User: The target is a winged helix-turn-helix transcriptional regulator from Alphaproteobacteria: MTTTKDVKQFSRSPSHLLKRAAQYANHIYMTEVGKSGLTHRQFTVLLAVDSNDGKSQTELVKLTGIDRSTLADLVARLLAQGYLQRRRTKDDGRTNAIRITAVGKKMLKMAQPGADEVDRQLLSLVPSAERRTFIENLGVLAAEMDKIEEKEPPKPARKIKTRKRA

The starting design is a 91-residue minibinder: PSDEELREKFEEMEEYLAQVKAKAEGNKEGMEFYYLLAHHLAGQVLEAAAKAGNTEVARKAYAVAKEAYDNSTEEDKEDADDYLKNLKKLV

Backbone model:
């Protein structure tokens, strides 16, 4: 286990290392899937909705770990492209369930093999004997972050801006 | 992106779609997917071109997206109809 002294070195800082790993994972994704026009975050949202049909945006924030404003932008984009659709739920009539469309499922299916390759290539950089522990520790980190966010008050929604993302 | 970069994006899209189409020829399901992919990729090129004020690339991309839509299955058209309408407003 790395000591507190070791993690203060820039090259061994967990926050720095996580950022580098995420940047590399995105690079692999863009190489494997980028021609499809579906970004890695769009893929993640589609996969989350496909696995959890009918969830609200609030629930999808928790499922994906994507911040509320970024997720809202992603969902709006996917709705506009016809990959997602909103349904009014029968239970309260005011909650919009988010569902994947047939077109969205086809796009997800197209991107899935390349997205799986991201995980394979990333893990190939970790010694094989340590891969299970590596995944387990990432899972613990995510689970503990989820517990912290459940205890915090919901943040106010950001004002809608007319600016389009590049 | 510059006008030249947008023209290159359109050409790269066309080259990629030609490869997909060549692999899909003679296969009904493959051709259905080809049209779905062409519609969405051309839509993305159109949006980038329109944002940059490049009407030449936007109109060329719309033509690709419209043709792909017209050749799509009725099920795929139902999901794509609103997007095509929004794309048309950009040209």
């Amino acid at each position: 286990m790395t000591t507190t002294k070791d993690v203060k070195q820039f090259s061994r800082s967990p926050s720095h290392l996580l950022k580098r790993a995420a940047q590399y994972a995105n690079h692999i994704y863009m190489t494997e899937v980028g021609k499809s026009g579906l970004t890695h975050r769009q893929f993640t949202v589609l996969l989350a909705v496909d696995s959890n049909d009918g969830k609200s945006q609030t629930e999808l924030v928790k499922l994906t770990g994507i911040d509320r404003s970024t997720l809202a932008d992603l969902v709006a984009r996917l709705l506009a492209q016809g990959y997602l659709q909103r349904r009014r739920t029968k239970d309260d009539g005011r909650t919009n369930a988010i569902r994947i469309t047939a077109v969205g499922k086809k796009m997800l299916k197209m991107a899935q093999p390349g997205a799986d390759e991201v995980d394979r290539q990333l893990l190939s950089l970790v010694p094989s004997a340590e891969r299970r522990t590596f995944i387990e520790n990432l899972g613990v980190l995510a689970a503990e972050m989820d517990k912290i966010e459940e205890k915090e008050p919901p943040k106010p929604a950001r004002k809608i801006k007319t600016r389009k993302r590049a | 992106p510059s006008d030249e970069e947008l023209r290159e994006k359109f050409e790269e899209m066309e080259e990629y779609l030609a490869q997909v189409k060549a692999k899909a020829e003679g296969n009904k399901e493959g051709m259905e997917f080809y049209y779905l992919l062409a519609h969405h990729l051309a839509g993305q090129v159109l949006e980038a071109a329109a944002k940059a004020g490049n009407t030449e690339v936007a109109r060329k991309a719309y033509a690709v997206a419209k043709e792909a839509y017209d050749n799509s299955t009725e099920e795929d058209k139902e999901d794509a109809d609103d997007y095509l309408k929004n794309l048309k407003k950009l040209v």

Where do they meet?

Model: Mainly along binder helices 2 and 4. They face the target's Lys35 to Gly37 stretch, its Arg77 to Tyr83 region, and a surface running from Thr101 into the helix that carries Val103, Lys106, Met107 and Met110. All structures here are modelled, and the effects on binding are predicted from them rather than measured.

User: What does the binder mutation Tyr83Thr do?

Model: Predicted affinity decreases sharply against the reference, meaning the best design so far, here the starting one. The binder's Tyr83, on helix 4, rests against target Ala80 and Gln81. With threonine, no reliable binding arrangement emerges, perhaps because the short side chain cannot cover that surface.

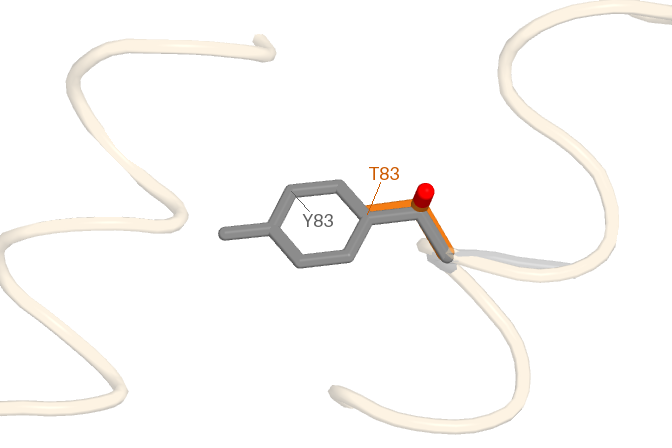
Tyr83Thr is shown with the old binder overlaid on the new pose, the old side chain gray and the new one orange; target residues, blue in close-ups, are too distant to be drawn here. In every panel, a dashed line is a polar contact in that particular model; the text goes by what most predictions agree on, which may be fewer bonds.

User: What about Asp79Ala?

Model: It is predicted to bind more weakly. Asp79, on binder helix 4, touches target Thr101 and Val103 and hydrogen-bonds to the backbone of Ala102 and Val103. A carboxylate suits the exposed backbone NH groups at the start of a helix. Alanine cannot accept such bonds, and this variant's placement is uncertain.

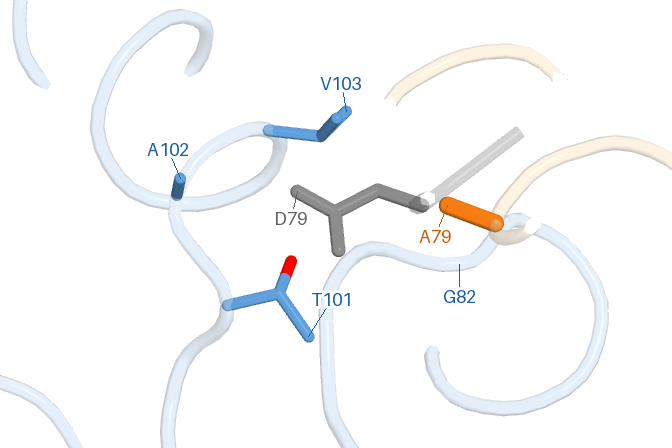
Asp79Ala is shown with target Gly82, Thr101, Ala102 and Val103.

User: How does His40Val fare?

Model: It is computed to be unfavorable. His40, on binder helix 2, hydrogen-bonds to the target's Tyr83 and lies against both that residue and Val103. The valine variant has no dependable modelled position, but losing a ring that both packs and hydrogen-bonds is a plausible cost.

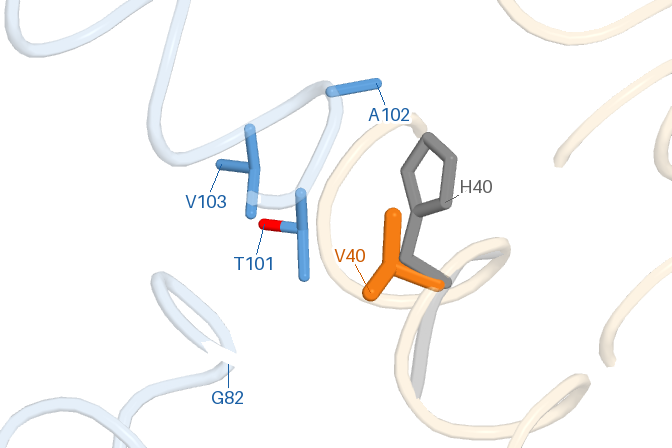
His40Val is shown with the old binder overlaid on the new pose, beside target Gly82, Thr101, Ala102 and Val103.

User: And Leu36Ser?

Model: This is a far poorer predicted binder. Leu36, on binder helix 2, sits against target Val103 and Lys106, whose long side chain is partly hydrocarbon. Small, polar serine probably offers that surface too little, though its contacts cannot be assigned with confidence.

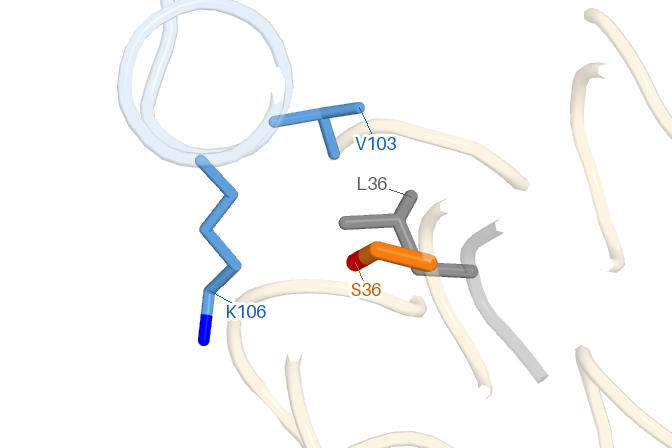
Leu36Ser is shown with target Val103 and Lys106.

User: What happens with Asp76Gln?

Model: The mutation is predicted to be very damaging. Asp76, on binder helix 4, touches target Val103 and forms a salt bridge with Lys106. Glutamine is polar but neutral, so the missing charge is a likely cause. The new complex is too uncertain to confirm that.

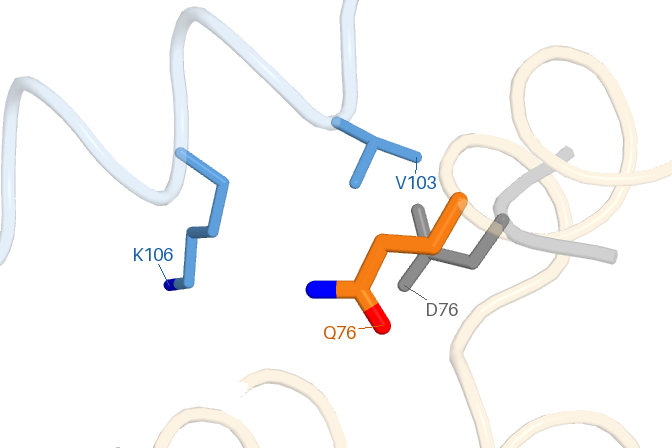
Asp76Gln is shown with target Val103 and Lys106.

User: What does the Leu41His trial give?

Model: A large decrease in predicted affinity. Leu41, on binder helix 2, leans on target Ser36, while the histidine variant finds no convincing fit. A rigid, more polar ring may sit badly in leucine's place, but that modest contact hardly explains the size of the effect.

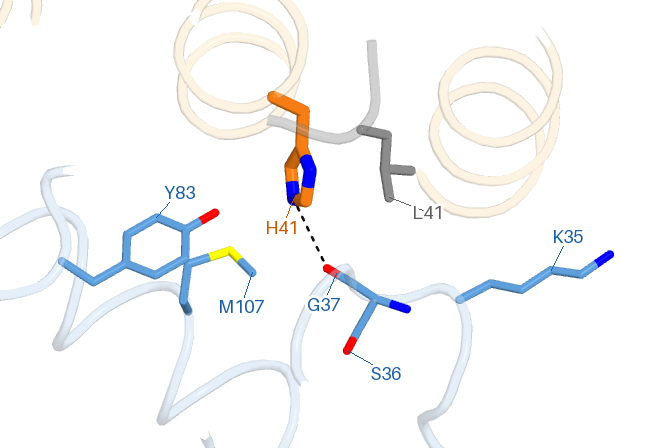
Leu41His is shown with target Lys35, Ser36, Gly37, Tyr83 and Met107.

User: How about Glu47Asn?

Model: It is a poorer predicted binder. Glu47, on binder helix 2, makes a salt bridge with target Arg77. Asparagine is shorter and uncharged, so it presumably gives up that attraction, although the model leaves its position unresolved.

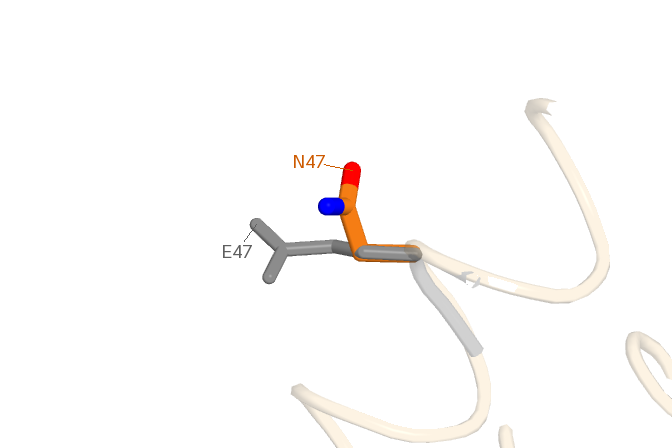
Glu47Asn is shown with the old binder overlaid on the new pose and no target residue near enough to draw.

User: What does Tyr83Met do in the binder?

Model: Predicted affinity decreases, though less than with threonine. No trustworthy arrangement shows whether methionine reaches target Ala80 and Gln81 as tyrosine does. A long, flexible side chain may replace part of the ring's packing, which would fit the order of tyrosine, then methionine, then threonine.

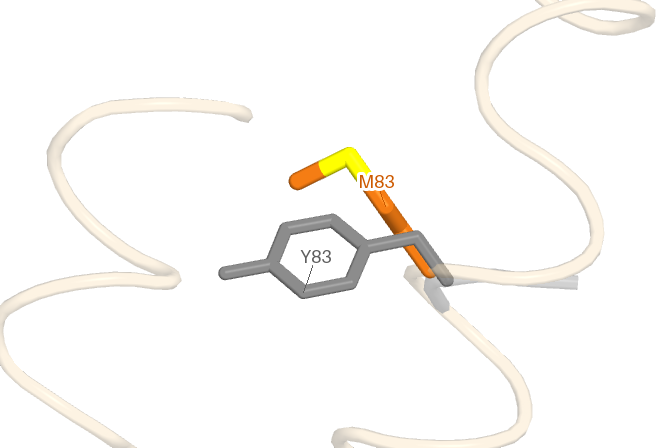
Tyr83Met is shown with the old binder overlaid on the new pose and no target residue within drawing distance.

User: And Asp79Ile?

Model: It is computed to be strongly unfavorable, with no well-defined docking. Like alanine, isoleucine cannot reproduce aspartate's hydrogen bonds to the target backbone at Ala102 and Val103. Its branched bulk may also crowd the start of that helix, which could explain the larger penalty.

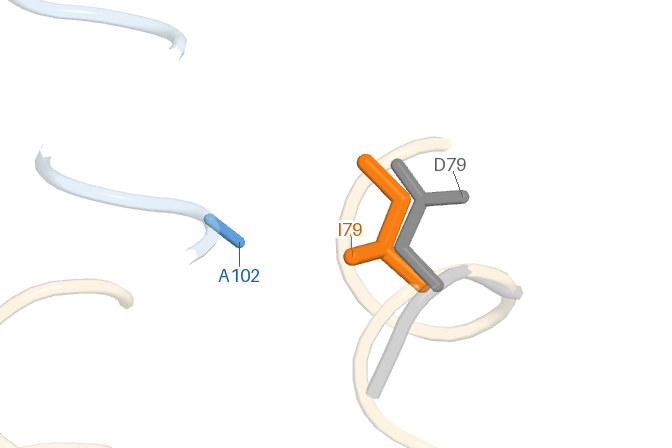
Asp79Ile is shown with the old binder overlaid on the new pose, beside target Ala102.

User: What is the result for His40Trp?

Model: It is predicted to bind much more weakly. Histidine's fit against target Tyr83 and Val103 gives way to an uncertain interface. Tryptophan has a ring and a hydrogen-bond donor but is much larger. Taken with valine, this suggests that both size and polar geometry matter here.

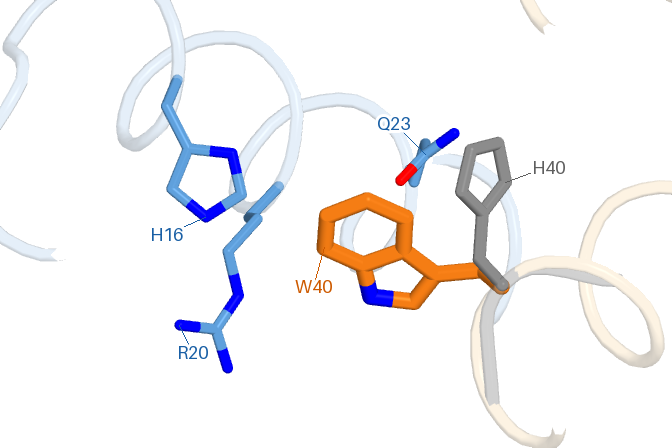
His40Trp is shown with the old binder overlaid on the new pose, beside target His16, Arg20 and Gln23.

User: How does Gln44Leu fare?

Model: It is predicted to bind much more tightly and becomes the reference. Gln44, on binder helix 2, lies against target Gly37 and hydrogen-bonds to its backbone. Leucine keeps the packing without the bond. Glycine allows a close approach, and a nonpolar side chain may be cheaper to bury there than an amide that must shed its water.

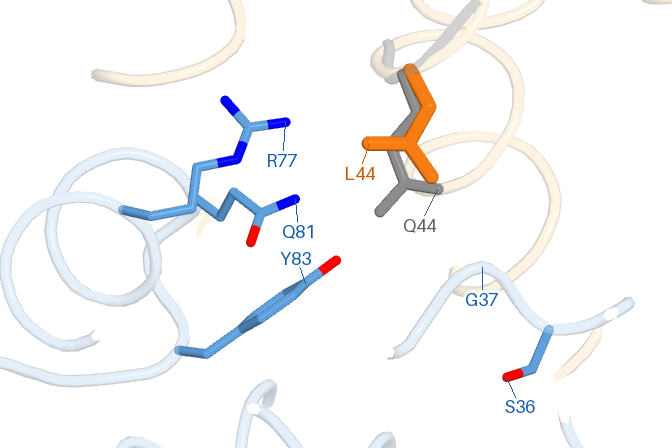
Gln44Leu is shown with target Ser36, Gly37, Arg77, Gln81 and Tyr83.

User: With Leu44 in place, what does Ala80Val do?

Model: Predicted affinity increases, so Val80 is carried forward too. Alanine at this spot on binder helix 4 has no steady contact with the target, whereas valine reaches target Val103, probably filling a nonpolar gap. Elsewhere, binder His40 gains packing and a backbone hydrogen bond with target Gly37, while binder Leu36 loses touch with target Met107, so some of the effect may be indirect.

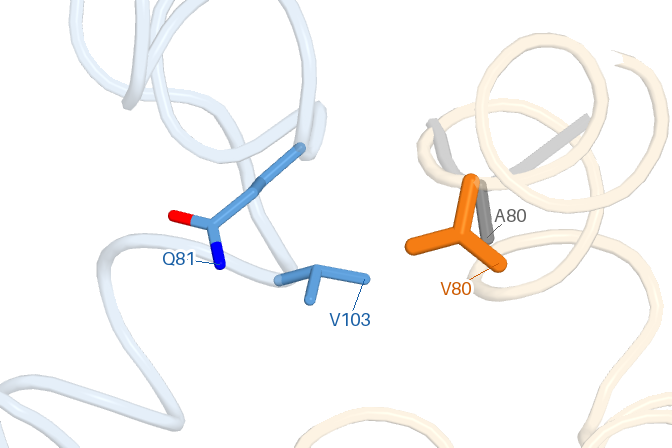
Ala80Val is shown with target Gln81 and Val103.

User: What about Leu36Val?

Model: It is computed to be favorable and joins Leu44 and Val80 in the reference. Valine retains leucine's contacts with target Val103 and Lys106 and adds Met107 and Met110, although binder Leu37 parts from target Ser36. A compact side chain may let the helices settle together while keeping the nonpolar character that serine lacks.

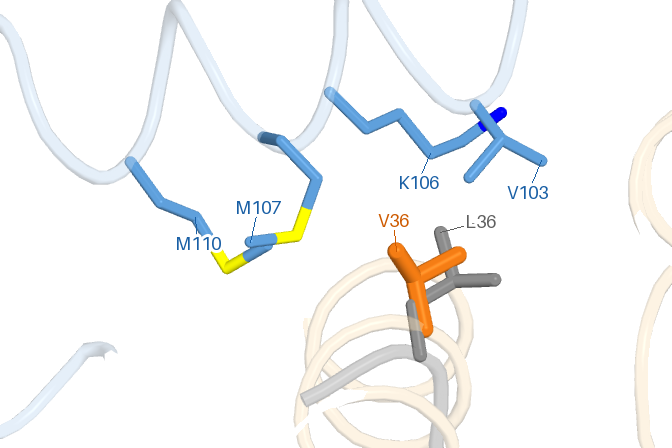
Leu36Val is shown with target Val103, Lys106, Met107 and Met110.

User: And Val36Phe?

Model: That is a poorer predicted binder, so Val36 stays. Phenylalanine still meets target Val103, Lys106 and Met107, but trades Met110 for the target's Tyr83. Binder Glu29 also loses its salt bridge to target Lys109, and binder Phe33 loses contact with target Lys106 and Lys109. The bulky ring may push this end of helix 2 away.

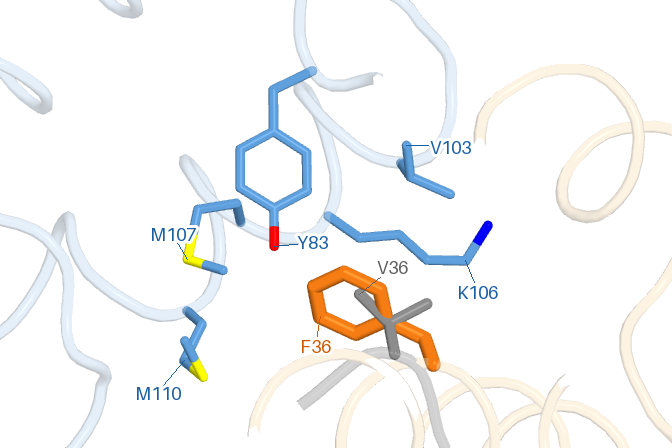
Val36Phe is shown with target Tyr83, Val103, Lys106, Met107 and Met110.

User: What happens with Phe33Tyr?

Model: It is predicted to be tolerated, with about the same affinity, and the reference stands. From binder helix 2, either ring lies against target Lys106, Lys109 and Met110. Contact with target Ser36 passes from binder Leu41 to Leu37, and the added hydroxyl appears to contribute little.

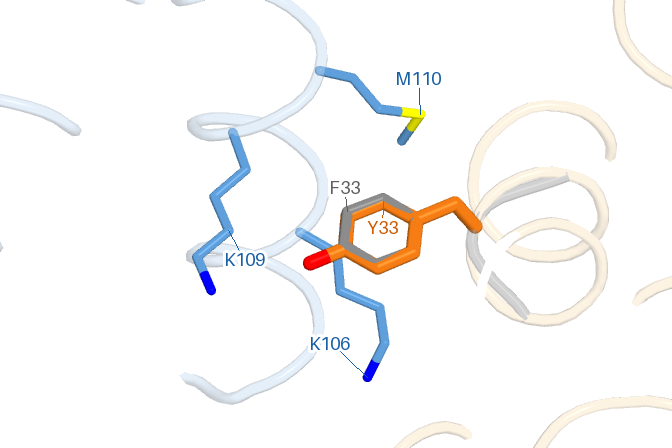
Phe33Tyr is shown with target Lys106, Lys109 and Met110.

User: What does the Phe33Ala trial give?

Model: Predicted affinity is essentially unchanged, and the reference keeps Phe33. Alanine still touches target Met110 but no longer Lys106 or Lys109. Binder Glu29 loses its salt bridge to Lys109, while binder Leu37 gains contact with target Ser36. The ring therefore seems dispensable despite the surface it covers.

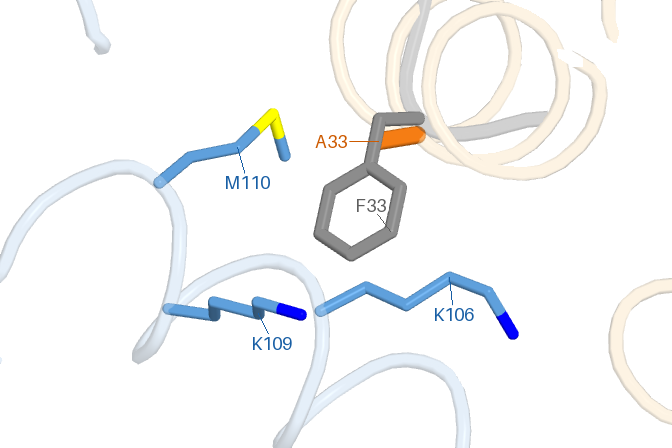
Phe33Ala is shown with target Lys106, Lys109 and Met110.

User: Which design ranks highest overall?

Model: Gln44Leu + Ala80Val + Leu36Val, which has a confidently modelled interface and is predicted to bind far more tightly than the start.

Its sequence is: PSDEELREKFEEMEEYLAQVKAKAEGNKEGMEFYYVLAHHLAGLVLEAAAKAGNTEVARKAYAVAKEAYDNSTEEDKEDVDDYLKNLKKLV

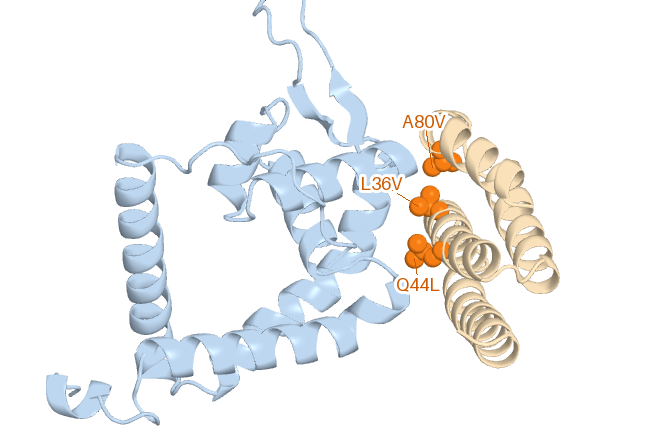
The whole final complex is shown with the target pale blue, the binder pale orange, and the side chains changed by Leu36Val, Gln44Leu and Ala80Val as orange spheres.

User: What does this target want from a binder?

Model: The predictions favor well-sized nonpolar side chains alongside specific polar anchors. For packing, they favor binder Val36 against target Val103, Lys106, Met107 and Met110, Val80 against Val103, Leu44 over Gly37, Leu41 beside Ser36, and the binder's aromatic Tyr83 across Ala80 and Gln81.

For anchors, they favor binder Asp79 at the target backbone of Ala102 and Val103, and binder His40 hydrogen-bonding to target Tyr83 and the backbone of Ser36 and Gly37. Acidic side chains at binder positions 47 and 76 complement target Arg77 and Lys106. Binder position 33 is permissive, accepting tyrosine or alanine.

The changes to avoid in the binder, going by the predictions, are removing the charge at 47, 76 or 79, replacing His40 with valine or tryptophan, giving up the ring at 83, placing histidine at 41, and making position 36 either small and polar or large and aromatic.